Q: The target is an S-protein homolog from Stephania japonica.

Target sequence: MRNQTYIFLGFLSFNLLCMMSLSFKMEVRIVNGLGYGERANLHCFTRDRDMGYRVLADGEEFVRNFKVRDKDINMTMFSCDVQWGMGTWYHFDAYDDVTDRNRCVSECLWVVTNDWLYVYNQMRDIWEFWPYEPIM

Starting minibinder: MKKEKEKKLMKEYKKRLEKAQEKLVKKLRKEGGNSKKTKKKIFKATLALAIEYMKEYKKAVKELFSQ

The two are predicted to dock like this:
Amino acid sequence: MRNQTYIFLGFLSFNLLCMMSLSFKMEVRIVNGLGYGERANLHCFTRDRDMGYRVLADGEEFVRNFKVRDKDINMTMFSCDVQWGMGTWYHFDAYDDVTDRNRCVSECLWVVTNDWLYVYNQMRDIWEFWPYEPIM
Amino acid sequence: MKKEKEKKLMKEYKKRLEKAQEKLVKKLRKEGGNSKKTKKKIFKATLALAIEYMKEYKKAVKELFSQ
């Protein structure tokens, strides 16, 4: 009776904790805005998933939904590497839980251009721009 | 990006763009309210403005290092 009771209570408590994990959905959108028919090579990944390499035609979008979990507070990252033409690969964090909670409401929208990386701030209805950061 | 002069220039242009966009957003909302049409107009207009400012920044950086 005691062993059965302890096992049952432990099992129930564990399952309840797992079921009460909080999360919300976030969307990353990456647009190839290079123009002139230029193709972009894109490699995106999270802590848990490598989404592989892909080619975005001029004007094409890469879109992914993912979960942001409370247990991963300040650790959730959606990262991408991008390359086009004869250039090197550049890295950007398409979602960083620390910074993007104040920028992205339902989506983090990025536009890749020849000059700068643009991101839309949904909280303020404005565009922000960032320099490209080369990978090694 | 580690050069102090270029870093300051980027910060200045980001600040100018932020203010210019906020002014543009305020103007467009006063004209068209919060309609879906107005939001799409804001989105496109702010993007065009950001691209224009980036071109100006790029020119300014070029001038800074051509001495």
């Amino acid at each position: 009776m005691r062993n059965q009771t302890y096992i049952f209570l432990g099992f129930l408590s564990f399952n309840l904790l797992c079921m009460m994990s909080l999360s919300f959905k976030m969307e990353v959108r990456i647009v190839n805005g290079l123009g002139y028919g230029e193709r972009a090579n894109l490699h995106c990944f999270t802590r848990d998933r490598d989404m592989g390499y892909r080619v975005l035609a001029d004007g094409e979008e890469f879109v992914r939904n993912f979960k942001v979990r409370d247990k991963d507070i300040n650790m959730t990252m959606f990262s991408c590497d991008v390359q086009w033409g004869m250039g090197t690969w550049y890295h950007f964090d398409a979602y960083d839980d620390v910074t993007d909670r104040n920028r992205c409401v339902s989506e983090c929208l990025w536009v890749v251009t020849n000059d700068w990386l643009y991101v839309y701030n949904q909280m303020r209805d404005i565009w922000e721009f960032w320099p490209y950061e080369p990978i090694m | 990006m580690k050069k102090e002069k270029e870093k300051k220039l980027m910060k200045e242009y980001k600040k100018r763009l932020e203010k210019a966009q906020e002014k543009l957003v305020k103007k467009l909302r006063k004209e068209g309210g919060n309609s879906k049409k107005t939001k799409k107009k804001i989105f496109k207009a702010t993007l065009a403005l950001a691209i224009e400012y980036m071109k100006e920044y790029k020119k300014a950086v070029k001038e800074l290092f051509s001495q």

A: All structures and outcomes here are computed predictions, with no binding measurements behind them.

Q: The first variant is Glu18→Asp + Tyr57→Leu. Binder Glu18, in helix 1, forms a salt bridge with target Arg124, and Tyr57, in helix 2, rests against target Trp116. What happens?

A: It outperforms the start in silico and becomes the best design so far. Asp18 only grazes target Ile126 and Trp127, while Leu57 reaches both Trp116 and Phe129. Leucine may fit better between those rings, though neither mutation is tested alone.

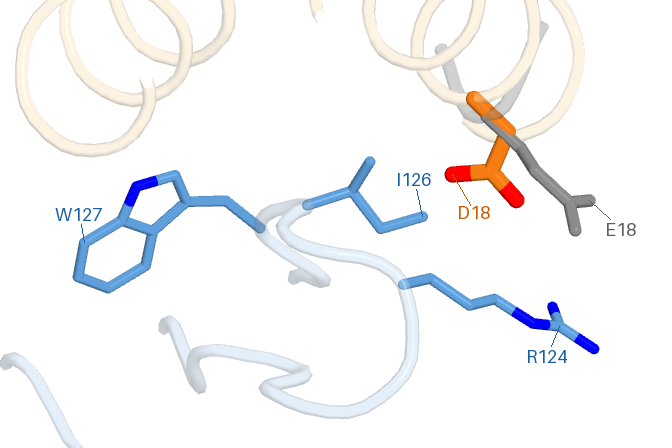
Glu18→Asp near target Arg124, Ile126 and Trp127, with the old side chain gray, the new one orange and target residues blue. In every panel, a dashed line is a polar contact in that particular model; the discussion ignores those that don't recur across predictions.

Q: What about Lys14→Arg + Asp18→Gly + Glu22→Arg, all in helix 1? Lys14 lies against target Phe129 and Trp130 and hydrogen-bonds to the Phe129 backbone. Asp18 and Glu22 brush target Ile126.

A: This scores below the best design so far. Arg14 keeps the ring contacts without the hydrogen bond, Gly18 makes no lasting contact, and Arg22 sits near target Arg124. Charge repulsion may contribute, as may glycine's tendency to loosen a helix.

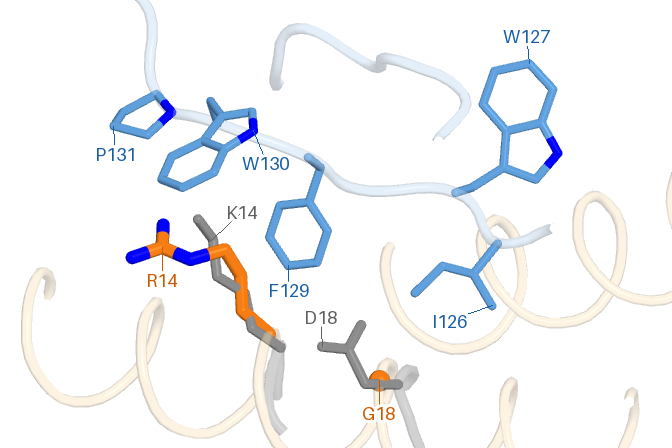
Lys14→Arg and Asp18→Gly beside target Ile126, Trp127, Phe129 and Trp130.

Q: Next is Lys14→Ile + Ile42→Asn + Leu57→Tyr. Lys14 and Leu57 both meet target Phe129, and Ile42, in helix 2, lightly touches target Tyr120 and Asp125.

A: It underperforms badly, and no reliable complex is predicted. Tyr57 was compatible with the starting interface, so I suspect the other two: branched isoleucine may fit poorly at 14, or polar asparagine may unsettle helix 2.

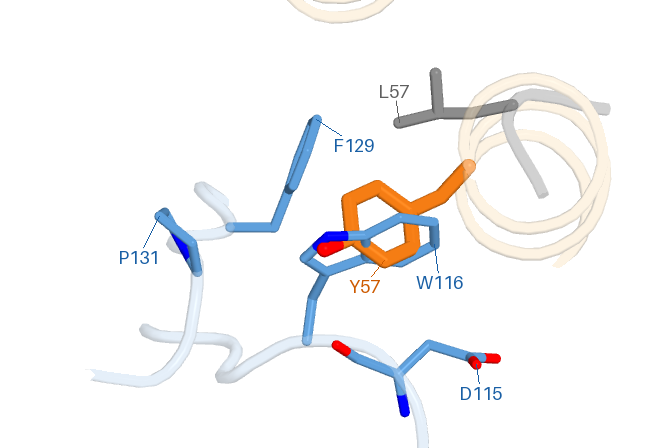
Leu57→Tyr overlaid on the earlier pose, near target Trp116 and Phe129.

Q: How does Arg29→Glu + Phe43→Trp fare? Arg29, in helix 1, pairs with target Asp125. Phe43, in helix 2, sits against target Leu109, Tyr120 and Trp127.

A: The pair is expected to reduce affinity sharply, and the binder's placement becomes uncertain. Glutamate would face another negative charge, and tryptophan may be too large for its site. Either could be responsible.

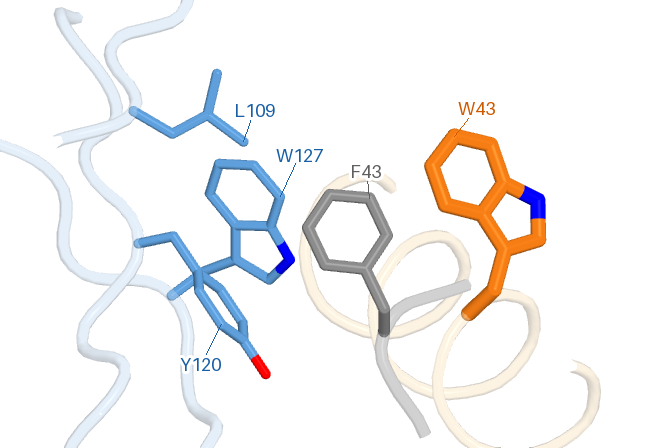
Phe43→Trp superimposed on the earlier pose, with target Leu109, Tyr120 and Trp127.

Q: And Gln21→Met + Leu47→Tyr + Ile51→Leu? Gln21, in helix 1, contacts target Ile126 and Trp127 and hydrogen-bonds to the Trp127 backbone. In helix 2, Leu47 touches Trp127 and Ile51 skims target Tyr118.

A: That scores far below the best design so far, without a trustworthy binding mode. Methionine cannot reproduce the glutamine's hydrogen bond, a plausible cause, although three simultaneous mutations leave it unproven.

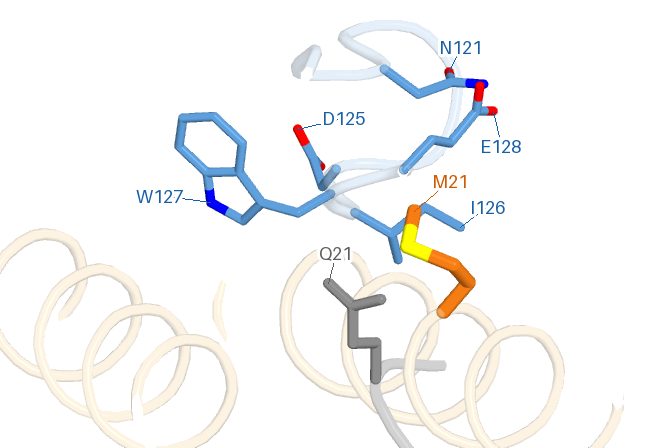
Gln21→Met laid over the earlier pose, beside target Ile126 and Trp127.

Q: What does Phe43→Tyr do alone? It adds a hydroxyl to the ring that touches target Leu109, Tyr120 and Trp127.

A: It underperforms in silico. Tyr43 gains a hydrogen bond to target Glu107 and keeps Tyr120 and the backbone bond to Trp127, but loses side-chain packing with Leu109 and Trp127. Despite added contacts elsewhere, the polar bond apparently fails to repay that hydrophobic loss.

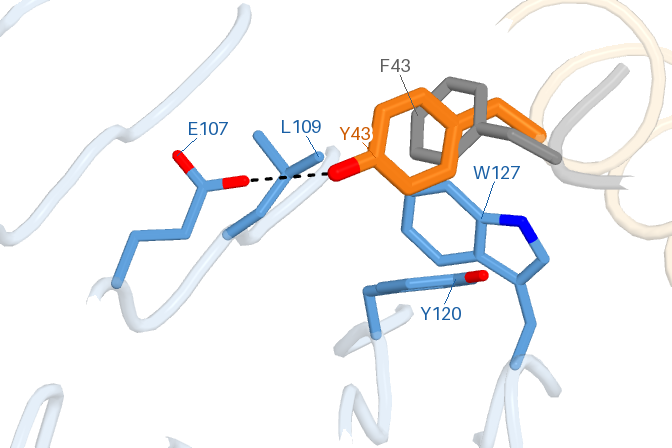
Phe43→Tyr among target Glu107, Leu109, Tyr120 and Trp127.

Q: Consider Val25→Tyr. This helix 1 valine rests against target Asp125.

A: A large drop in affinity is predicted, and the binder has no dependable position. Since this is the only mutation, the likely lesson is that the space beside Asp125 takes a small side chain but not a bulky ring.

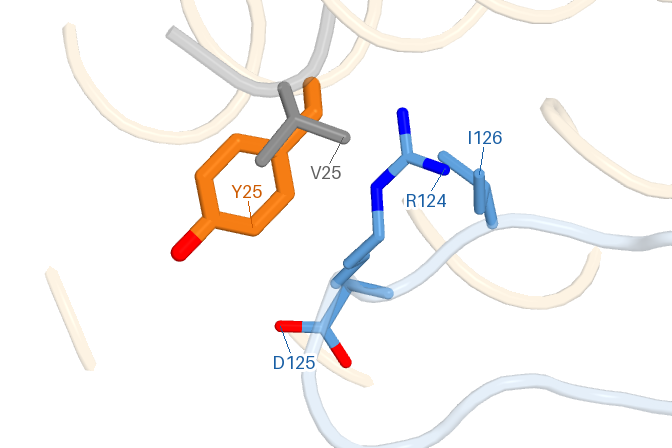
Val25→Tyr near target Arg124, Asp125 and Ile126.

Q: What of Leu47→Phe + Leu57→Met? Leu47 contacts target Trp127, while Leu57 spans target Trp116 and Phe129.

A: The variant scores about level with the best design so far and is not kept. Phe47 adds target Tyr118, and Met57 retains both rings. These positions seem to allow some hydrophobic variety.

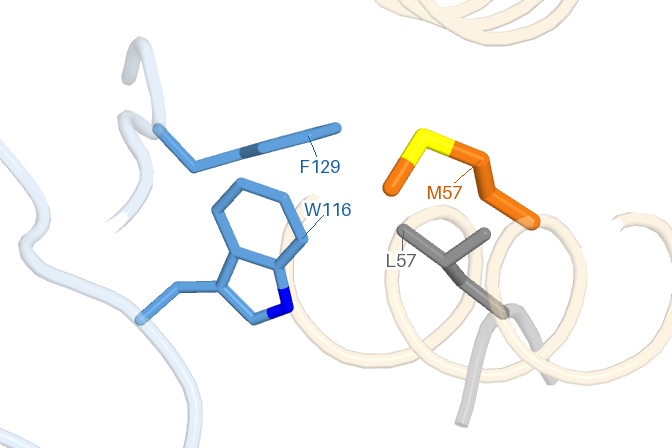
Leu57→Met with target Trp116 and Phe129.

Q: Now Phe43→Ile replaces the ring against target Leu109, Tyr120 and Trp127 with a branched aliphatic group.

A: This is expected to enhance affinity, and it is carried forward. Ile43 gives up Leu109 but keeps Tyr120 and Trp127, including the backbone bond. Binder Thr46 now hydrogen-bonds to Trp127, Leu47 reaches target Val111, and Asp18 meets target Ile126. A compact hydrophobe probably lets the helices settle more snugly.

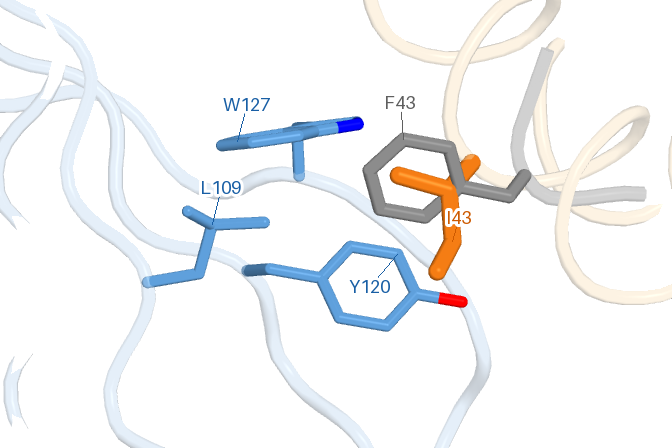
Phe43→Ile beside target Leu109, Tyr120 and Trp127.

Q: How about Leu17→Trp + Arg29→Lys + Ile43→Leu? Leu17, in helix 1, touches target Phe129, Arg29 pairs with target Asp125, and Ile43 contacts target Tyr120 and Trp127.

A: It scores far below the best design so far. All three keep their partners, and Leu43 adds target Leu109. However, binder Leu47, Ile51 and Met54 lose contact with target Val111, Tyr118 and Phe129, respectively. Bulky Trp17 may displace helix 2, but its effect is not isolated.

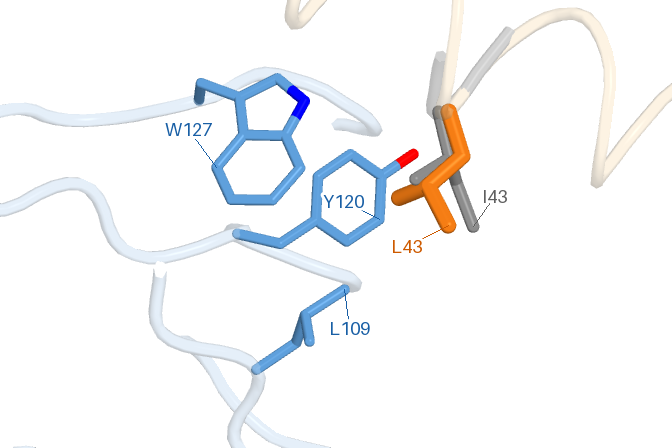
Ile43→Leu with target Leu109, Tyr120 and Trp127.

Q: Take Met1→Asn + Lys14→Ala + Met54→Gly. Met1 has no stable target contact. Lys14 touches target Phe129 and bonds to its backbone, and Met54, in helix 2, lies against target Trp116, Tyr118 and Phe129.

A: The trio outperforms the best design so far in silico and replaces it. Asn1 stays clear of the target, and Ala14 still touches Phe129. The binder backbone now hydrogen-bonds to Trp116 at Gly54 and to Tyr118 at Ala50, although Lys58 loses its salt bridge with target Asp115. Smaller side chains may allow a closer approach, but credit cannot be divided.

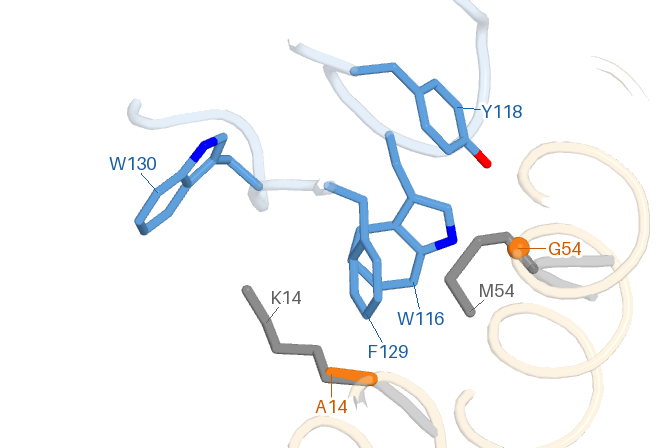
Met54→Gly and Lys14→Ala near target Trp116, Tyr118 and Phe129.

Q: What follows from Asp18→Ile + Glu22→Lys + Ala50→Glu? Both acids currently form salt bridges with target Arg124. Ala50 nestles against target Tyr118 and Trp127.

A: Predicted affinity falls steeply, with no convincing docked arrangement. Both partners of Arg124 disappear, one becoming a like charge, and glutamate may be too large and polar for the aromatic surface at 50. Any of these could matter.

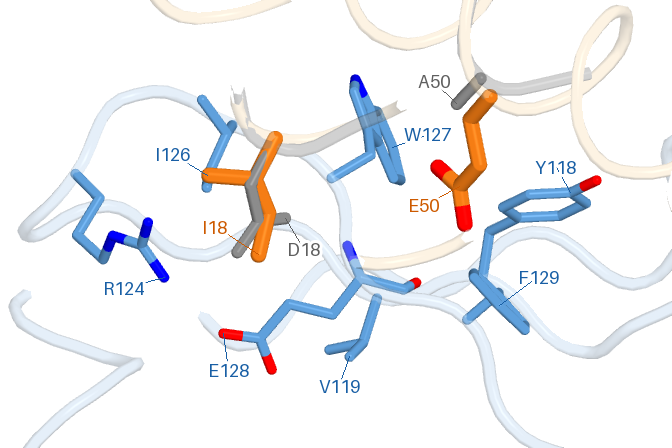
Ala50→Glu and Asp18→Ile overlaid on the earlier pose, near target Tyr118, Arg124 and Trp127.

Q: And Ile42→Val + Lys58→Arg? Ile42 grazes target Tyr120 and Asp125, and Lys58, in helix 2, touches target Asp115 and Trp116.

A: No real change is predicted, so neither is adopted. Val42 stays peripheral, while Arg58 adds a salt bridge and a hydrogen bond to the Asp115 backbone. Competition from water may limit what such bonds offer at the edge of an interface.

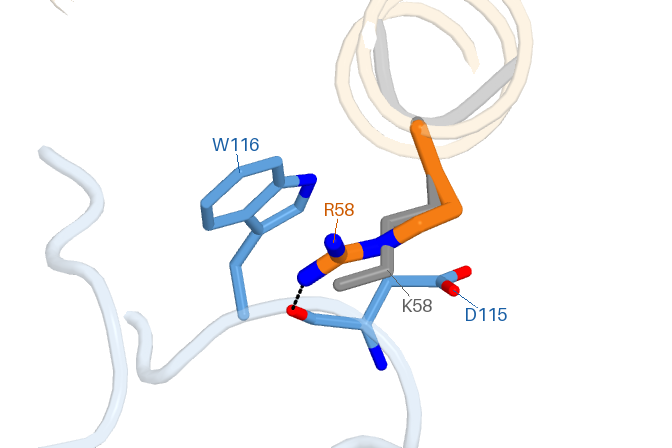
Lys58→Arg beside target Asp115 and Trp116.

Q: What happens with Ile51→Trp? Ile51 now sits against target Tyr118.

A: It underperforms the best design so far. Trp51 makes only glancing contact with Tyr118, and binder Ala50 loses target Trp127. The double ring probably fits awkwardly and nudges the helix.

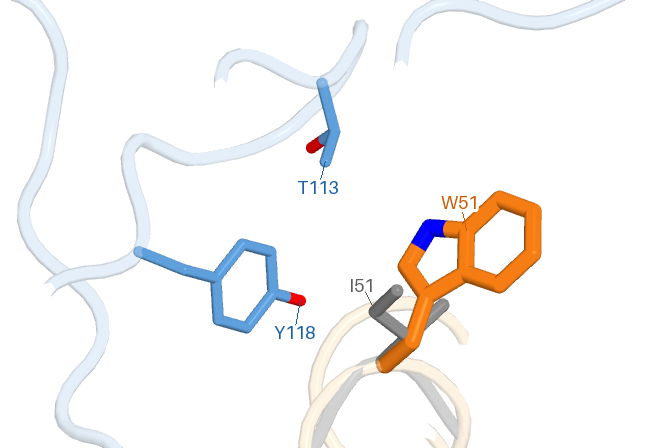
Ile51→Trp near target Thr113 and Tyr118.

Q: And Ile51→Tyr, at that same contact with target Tyr118?

A: The two designs score about the same, so isoleucine stays. Tyr51 keeps Tyr118 and adds target Thr113, while binder Leu47 loses target Val111. A single ring seems to fit, trading one contact for another.

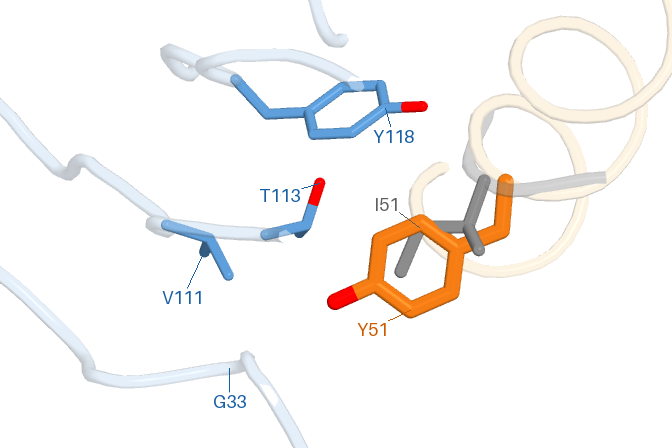
Ile51→Tyr with target Val111, Thr113 and Tyr118.

Q: Next comes Leu17→Tyr + Glu22→Asp + Ile43→Gln. The original residues meet target Phe129, Arg124 and the Tyr120/Trp127 pair, respectively.

A: This underperforms by a wide margin in silico. The same contacts persist, so they do not explain the drop. Polar glutamine between aromatic rings, or another large ring at 17, might be costly.

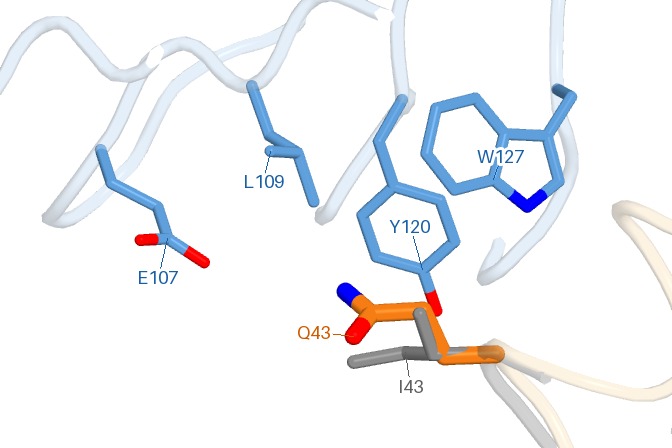
Ile43→Gln among target Leu109, Tyr120 and Trp127.

Q: What about Leu17→Arg + Ile43→Leu + Ile51→Leu? Leu17 touches target Phe129, Ile43 target Tyr120 and Trp127, and Ile51 target Tyr118.

A: Predicted affinity is essentially unchanged, and the variant is set aside. Arg17 adds target Glu128, Leu43 adds target Leu109, and Leu51 keeps Tyr118, while binder Ala50 loses its backbone bond and Ala14 and Leu47 each lose a contact. Both leucines appear tolerable, which shifts suspicion toward their companion mutations in earlier variants.

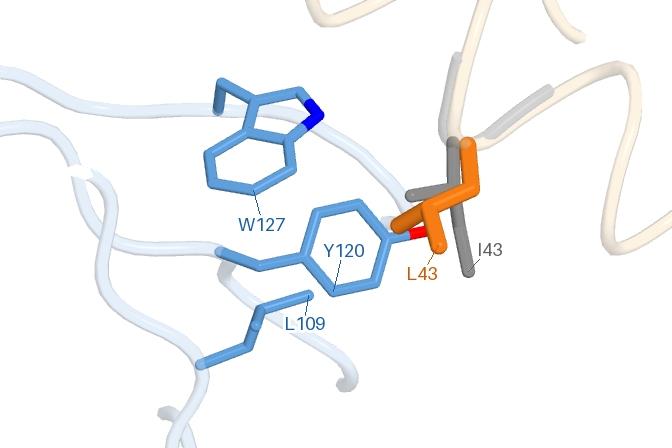
Ile43→Leu next to target Leu109, Tyr120 and Trp127.

Q: How does Gln21→Phe + Thr46→Phe do? Both residues hydrogen-bond to target Trp127, Gln21 from helix 1 and Thr46 from helix 2.

A: It scores far below the best design so far, and the complex cannot be modelled with confidence. Phenylalanine side chains can make neither bond and would probably crowd Trp127.

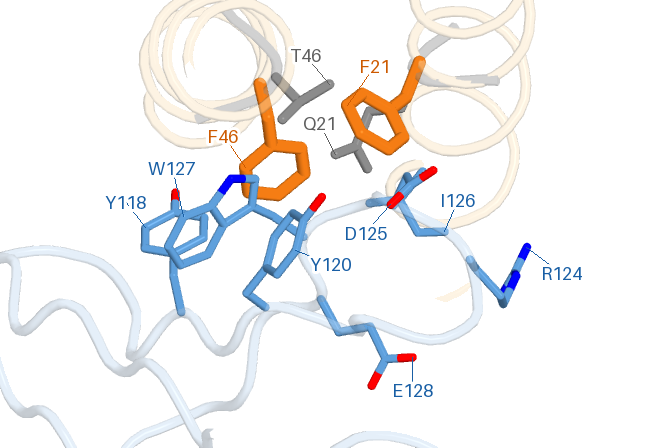
Thr46→Phe and Gln21→Phe superimposed on the earlier pose, around target Ile126 and Trp127.

Q: And Thr46→Arg + Leu57→Phe? Thr46 bonds to target Trp127, and Leu57 touches target Trp116 and Phe129.

A: These are expected to reduce affinity greatly, leaving the binding mode unresolved. The starting design accommodated a ring at 57, so long, charged Arg46 is the likelier cause, though the pairing prevents certainty.

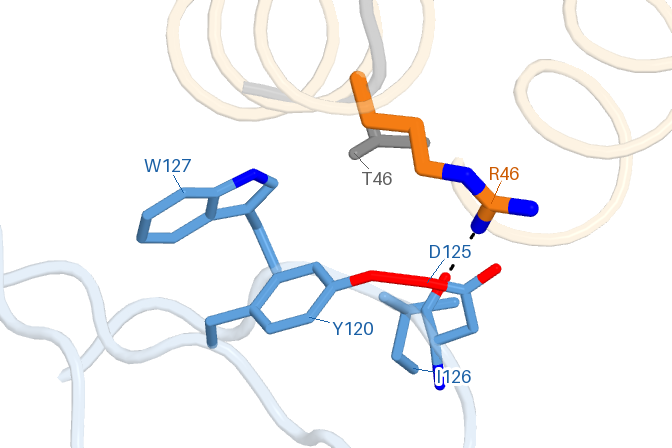
Thr46→Arg near target Tyr120, Asp125 and Trp127.

Q: Which design is best overall?

A: The one combining Met1→Asn + Lys14→Ala + Glu18→Asp + Phe43→Ile + Met54→Gly + Tyr57→Leu. It scores far above the start and has a confidently predicted interface.

Its sequence is: NKKEKEKKLMKEYAKRLDKAQEKLVKKLRKEGGNSKKTKKKIIKATLALAIEYGKELKKAVKELFSQ

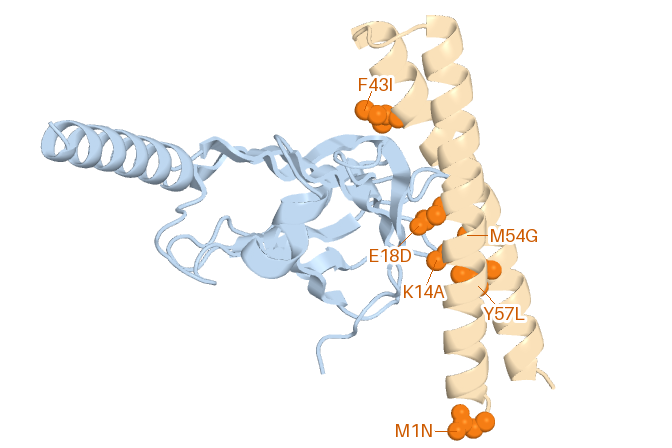
The whole final complex, with the target pale blue, the binder pale orange and side chains that differ from the start as orange spheres.

Q: What does this target want from a binder?

A: The predictions favor two helices fitted closely against the target's Trp116, Tyr118, Tyr120, Trp127 and Phe129. Around Trp127, they favor hydrogen bonds from binder Gln21 and Thr46, a compact hydrophobe such as isoleucine at 43, and a hydrophobe at 47. Moderate nonpolar side chains at binder 10, 17, 51 and 57 cover the neighboring rings, while small residues at 14, 50 and 54 appear to permit close approach. Acids at binder 18 and 22 complement target Arg124, and Arg29 complements target Asp125.

The clearest things to avoid, from single mutations, are tyrosine at binder 25 or 43 and tryptophan at 51. Combined mutations also argue, less firmly, against large rings at 17, replacing Gln21 or Thr46, glutamate at 50, and like charges facing target Arg124 or Asp125.